Client: Here are the two sequences.

The target, arsenate reductase (glutaredoxin) from Riemerella columbina: MKTTLYHNNRCSKSRCALDYLKEHESNVEVVDLLKDNITKSQLEEVLSLLNMKPSELIRTSDKYFKDNFEQKEYSEEDYLNIMLEHPRLIQRPIVVKNNKAAIGRPLERVIEIL

The starting minibinder: QRHFNENFDFKTEEEMAKQVFDEFMRVKKEYGEEALQKAYDQDLLPYLKERGLEKYEDAAENVYEEVLEQ

Structure prediction before any mutation:
Amino acid sequence: MKTTLYHNNRCSKSRCALDYLKEHESNVEVVDLLKDNITKSQLEEVLSLLNMKPSELIRTSDKYFKDNFEQKEYSEEDYLNIMLEHPRLIQRPIVVKNNKAAIGRPLERVIEIL
Amino acid sequence: QRHFNENFDFKTEEEMAKQVFDEFMRVKKEYGEEALQKAYDQDLLPYLKERGLEKYEDAAENVYEEVLEQ
């Protein structure tokens, strides 16, 4: 059974999730959000499994978001496209297994879907 | 080795972010990324928890990540 981690190695919580998964899961696929160019299909699957809108998944606390986007209102499709163009703005870590997804904040949410 | 000075004087999230950014930049420049990661994980996060300032943890993480990008 494949477990997929949407990972940002600059993020402490993402590194914590990676360490946990490597210790407890036999088949871990790591998608590096900064290098691997997350696809629209992948992001839509994650949103569906999380039961979240794009506006709920985007990191509005991020400085890049605040500097470039905060002063406007956007459609959900706009938020989706912003995250596709700027994957740093996607909340992380995200773990997908068995058609379930969780954001690892805290790690216990990930543990619950394994 | 602790390389992180905790002489902060902030009353807002914005002031915390600025002061922490400056100190993280100093630690990174003088001692490298391993020391910066330890300063974040072992010094700043406990500092906030000990003072009941967990509400600032998300902002502190954003500052740490910003310093890494420098």

What is the site like?

Consultant: On the target, S12, K13, R15, K63 and R88 lie in helices, while R10, C11, R59, S61, D62, R92 and R105 lie in loops. All the structures and outcomes here are model predictions, untested by experiment. Each round is compared with the parent sequence, the best design up to that point.

Client: Round one makes Y40F and D41Y in the binder's second helix. What happens?

Consultant: The pair is predicted to impair binding. It removes a hydroxyl and an acid, but neither this variant nor the starting design docks reliably, so contacts offer no explanation.

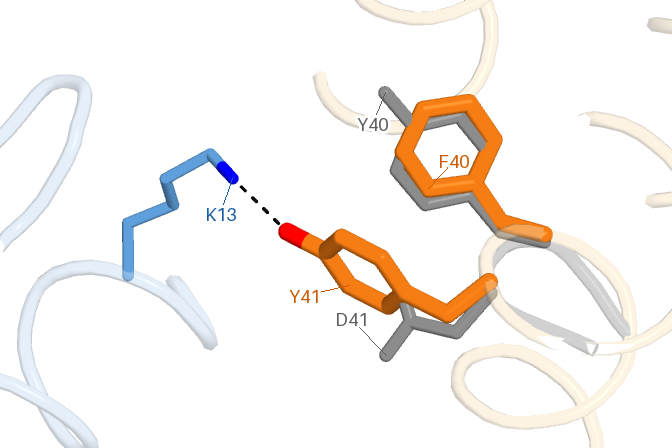
Y40F and D41Y near target K13, with old side chains in gray, new ones in orange and target residues in blue. These views use one predicted model apiece and draw its polar contacts as dashes; the discussion ignores those that don't recur across predictions.

Client: And Y64Q, in the third helix?

Consultant: Predicted affinity is about the same. With a ring or an amide here, the binder's placement remains uncertain.

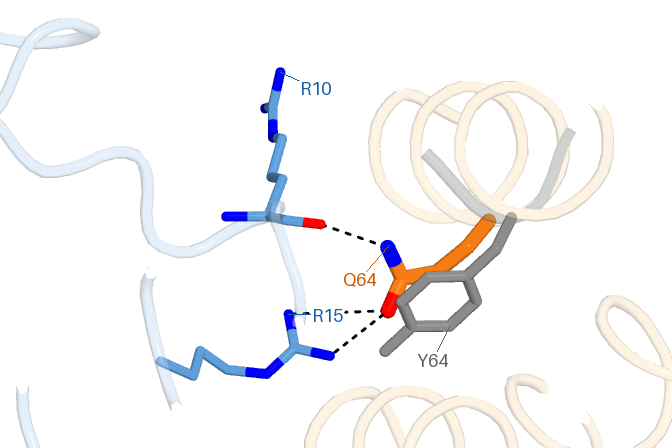
Y64Q with target R10 and R15.

Client: What about E61R with Y64R, in that same helix?

Consultant: That variant is predicted to bind worse. Extra positive charge may suit an arginine-rich site poorly, though there is no dependable pose to confirm it.

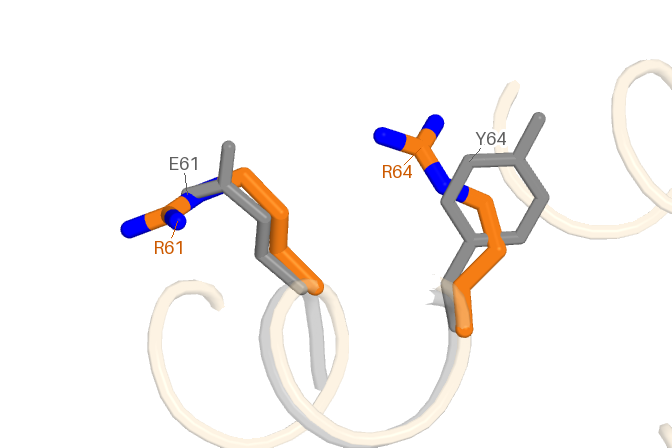
E61R and Y64R, with no target residue close enough to draw.

Client: How do D41N and Y64E fare?

Consultant: Predicted binding is essentially unchanged. One acid goes, another arrives, and the docking is still unresolved. The starting design remains the parent sequence.

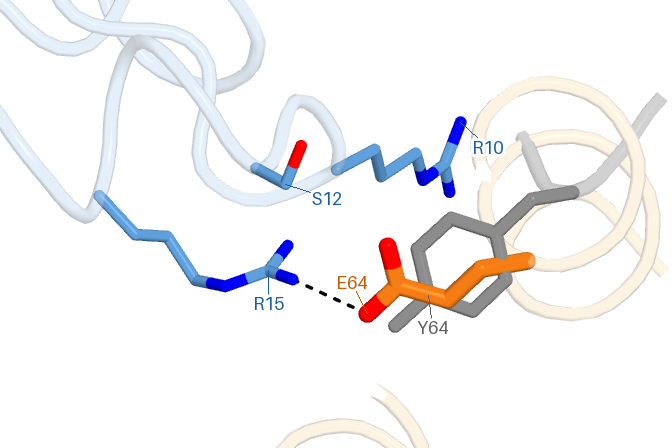
Y64E with target R10, S12 and R15.

Client: What does E69D do, at the end of the third helix?

Consultant: It is predicted to improve binding. A well-defined pose appears, with D69 forming salt bridges to target R10 and R88. The charge is unchanged, so the shorter side chain presumably positions it better. E69D joins the parent sequence.

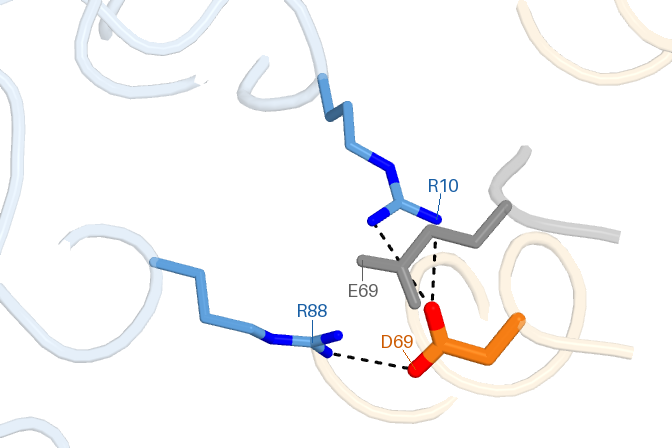
E69D with target R10 and R88.

Client: And Y40M together with E57D?

Consultant: Predicted affinity is higher, and both are kept. M40 rests against target S12, as the tyrosine does. D57 retains the salt bridge to target K13 and also nestles against it. Nearby, binder D58 takes over the pairing with target R105 from binder E61, which now lies against target C11 and hydrogen-bonds to the S12 backbone. This round cannot divide the credit between the substitutions.

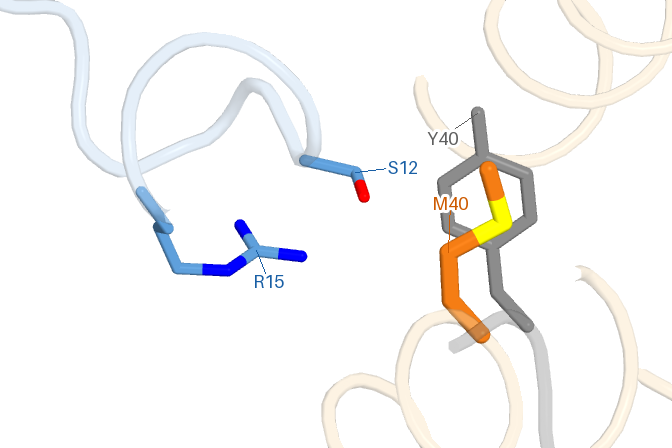
Y40M with target S12 and R15.

Client: What about E61R alone?

Consultant: It is predicted to impair binding severely. The glutamate's fit against target C11 and S12 gives way to an uncertain pose. Arginine is longer and positive, and probably meets repulsion from target K13, R92 and R105.

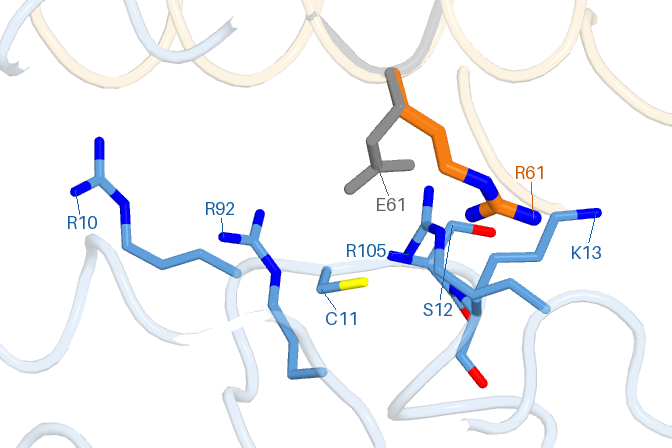
E61R with target C11, S12, K13, R92 and R105.

Client: And E6M, in a binder loop?

Consultant: Predicted affinity stays about level. Neither residue touches the target consistently, which probably explains the tolerance. The parent sequence keeps E6.

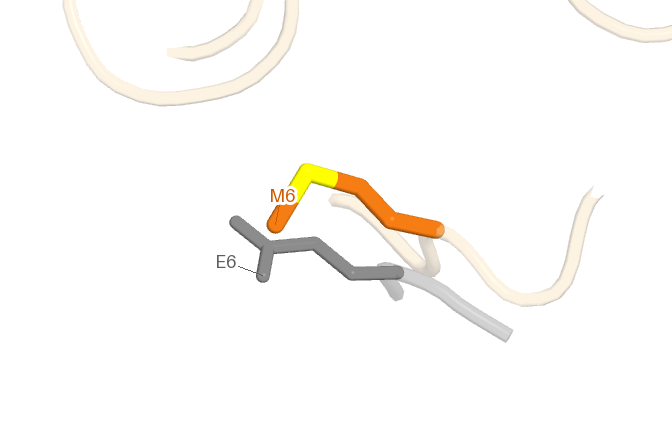
E6M, with no target residue close enough to draw.

Client: How does Y64R do by itself?

Consultant: It is predicted to bind far worse. The tyrosine only grazes target R10 and R15, yet with arginine the docking becomes unreliable. Glutamine and glutamate make little difference in the earlier, poorly placed designs, so the likely problem is a positive charge beside those arginines.

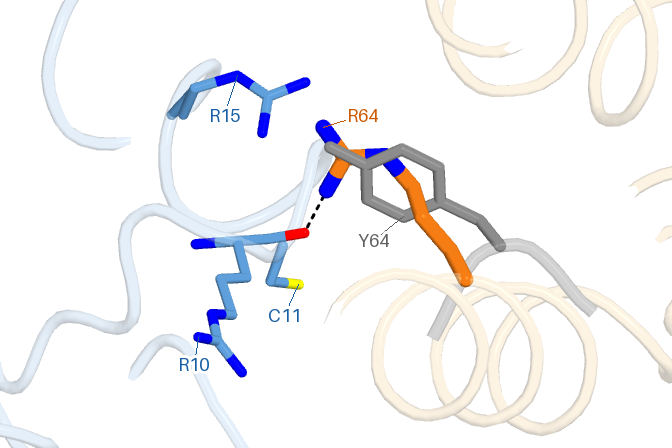
Y64R with target R10, C11 and R15.

Client: What comes of D41Q with E61M?

Consultant: Predicted affinity is much lower, and no clear pose survives. In the parent sequence, D41 hydrogen-bonds to target S12 and pairs with R15, while E61 meets C11 and S12. Glutamine cannot form a salt bridge and methionine lacks the carboxylate oxygens, so either could contribute.

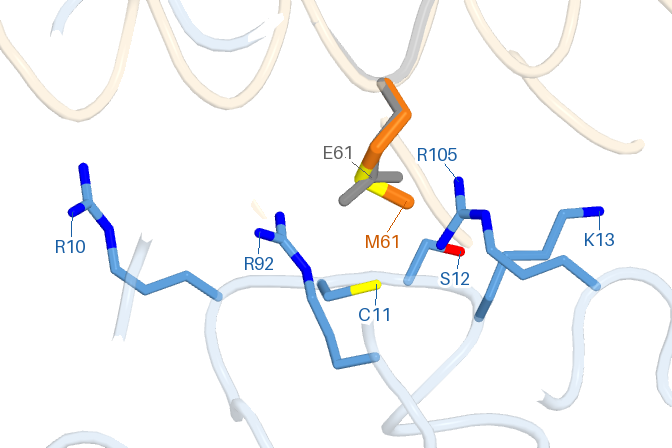
E61M with target C11, S12 and the surrounding basic residues.

Client: And E61N?

Consultant: This is predicted to impair binding. Asparagine keeps the contact with target C11 and the hydrogen bond to the S12 backbone, but no longer sits snugly against S12. Binder Y64 settles against target R10 and R15, and binder E65 gains a backbone hydrogen bond with R10. However, binder E65 and D69 lose target R88, and binder E66 leaves target K63. The shorter, neutral residue seems to shift the whole helix.

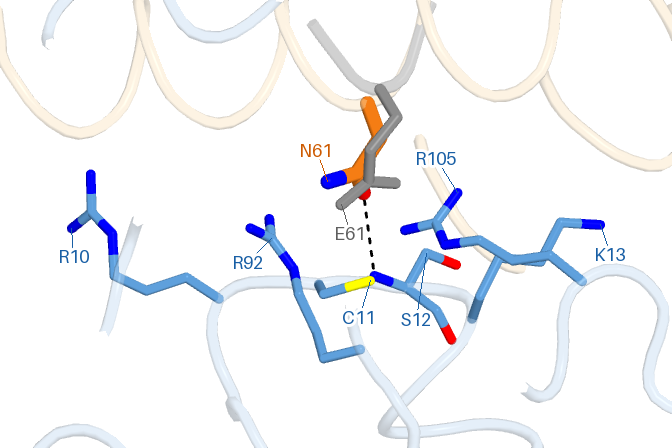
E61N with target R10, C11, S12 and K13.

Client: What about E65K, one turn along?

Consultant: The variant is predicted to bind much worse, and its placement becomes uncertain. E65 forms salt bridges with target R59, R88 and R92, despite lying near the like-charged target D62. Lysine might suit D62, but repulsion from the arginines apparently dominates.

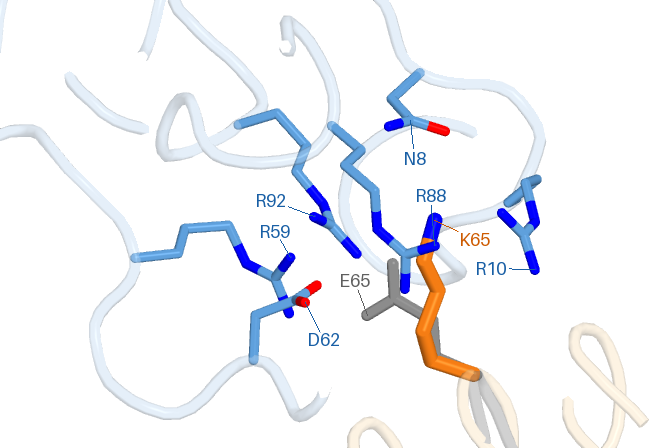
E65K with target R59, D62, R88 and R92.

Client: And L45N, in the second helix?

Consultant: It is predicted to improve binding greatly. Leucine merely brushes target S12, whereas asparagine hydrogen-bonds to it. A small amide plausibly suits this polar spot better than a hydrocarbon. N45 goes into the parent sequence.

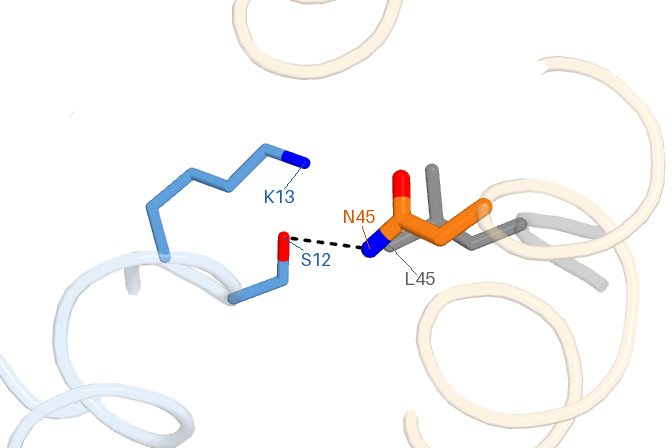
L45N with target S12 and K13.

Client: How does E61D fare?

Consultant: Predicted affinity is lower. Glutamate lies against target C11 and S12, now hydrogen-bonding to both the serine's side chain and its backbone. Aspartate trades all this for salt bridges with target R92 and R105. Together with the other substitutions here, that suggests the position needs glutamate's reach as well as its charge.

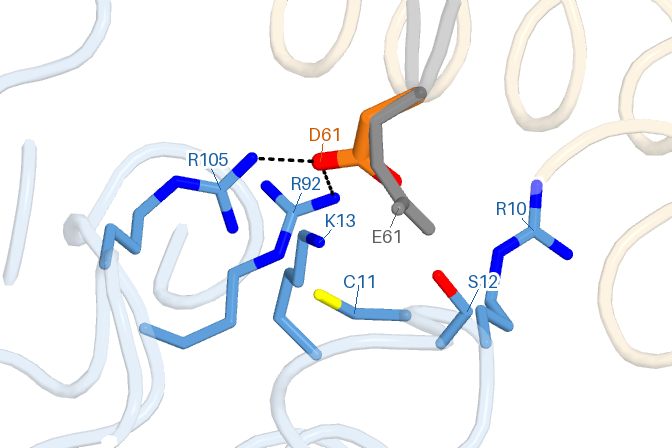
E61D with target C11, S12, R92 and R105.

Client: What about N7K, in a loop, with D69K?

Consultant: Together they are predicted to impair binding sharply. Position 7 makes no lasting contact either way. Position 69 loses its salt bridges to target R10 and R88, and the lysine only skims target K63. Binder N62, E65 and E66 also lose their respective contacts with target S61, R88 and K63, although binder K49 gains a pairing with target E108. The charge reversal is the likelier cause, but it is not isolated.

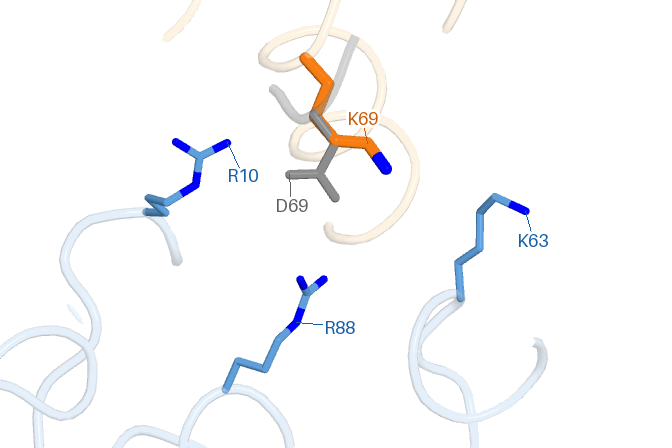
D69K with target R10, K63 and R88.

Client: And D57E, restoring the original residue?

Consultant: That is predicted to bind worse. The salt bridge to target K13 persists, but the close fit against it goes, and a new backbone hydrogen bond between binder E65 and target R10 does not compensate. This supports a contribution from D57 in the earlier pair, probably through its compact shape.

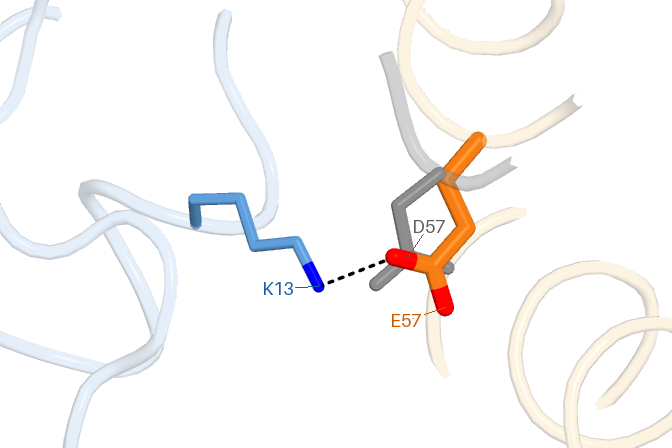
D57E with target K13.

Client: What happens with E65D and L68F, in the third helix?

Consultant: Predicted affinity is far lower. D65 keeps target R92, stays near D62 and gains a salt bridge and backbone hydrogen bond with R10, but loses R59 and R88. F68 leans on R10, as leucine does. Binder E61 swaps its hydrogen bond to the S12 backbone for pairings with target R92 and R105, while binder M40 and D57 lose their close fit against S12 and K13. The shorter acid, the larger ring or both may displace the helix.

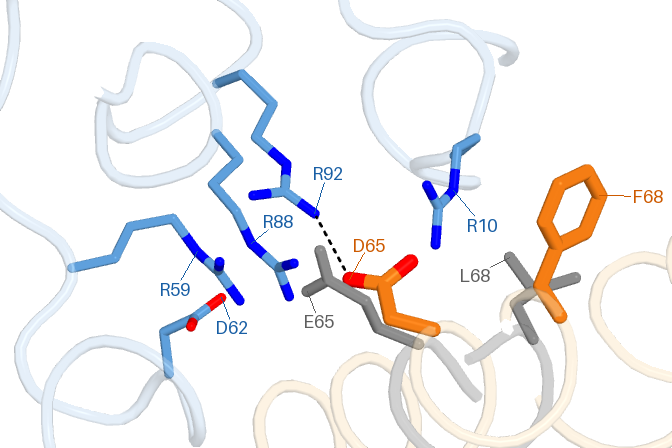
E65D and L68F with target R10, R59, D62, R88 and R92.

Client: Which design is best overall?

Consultant: The one carrying Y40M, L45N, E57D and E69D. It has a well-defined modelled interface and is predicted to bind far better than the start.

Its sequence: QRHFNENFDFKTEEEMAKQVFDEFMRVKKEYGEEALQKAMDQDLNPYLKERGLEKYDDAAENVYEEVLDQ

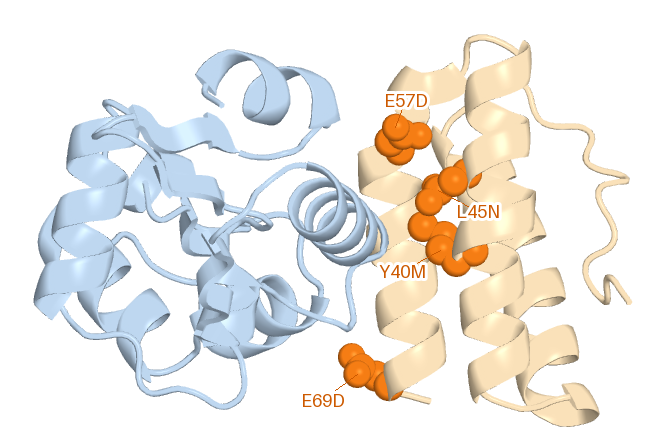
The final complex, with the target in pale blue, the binder in pale orange and side chains that differ from the start as orange spheres.

Client: So what does this target want from a binder?

Consultant: The predictions favor an acidic third helix, with each side chain the length its position calls for. They prefer aspartate at 57 for target K13 and at 69 for R10 and R88. They prefer glutamate at 61 for C11 and S12, and support keeping it at 65 for R59, R88 and R92. Binder D58, N62, E66 and L68 complete that face, meeting target R105, R59 and S61, K63, and R10 respectively, though none is varied alone.

On the second helix, they favor a small hydrogen-bonding residue, N45, beside target S12. Binder M40 also touches S12, and Q37 and D41 meet target R15, but their individual worth is unresolved.

The predictions argue against positive charge at binder positions 61, 64 and 65, and probably 69. They also warn against treating aspartate and glutamate as interchangeable, since the same charge at a different reach can give up a close fit to the target.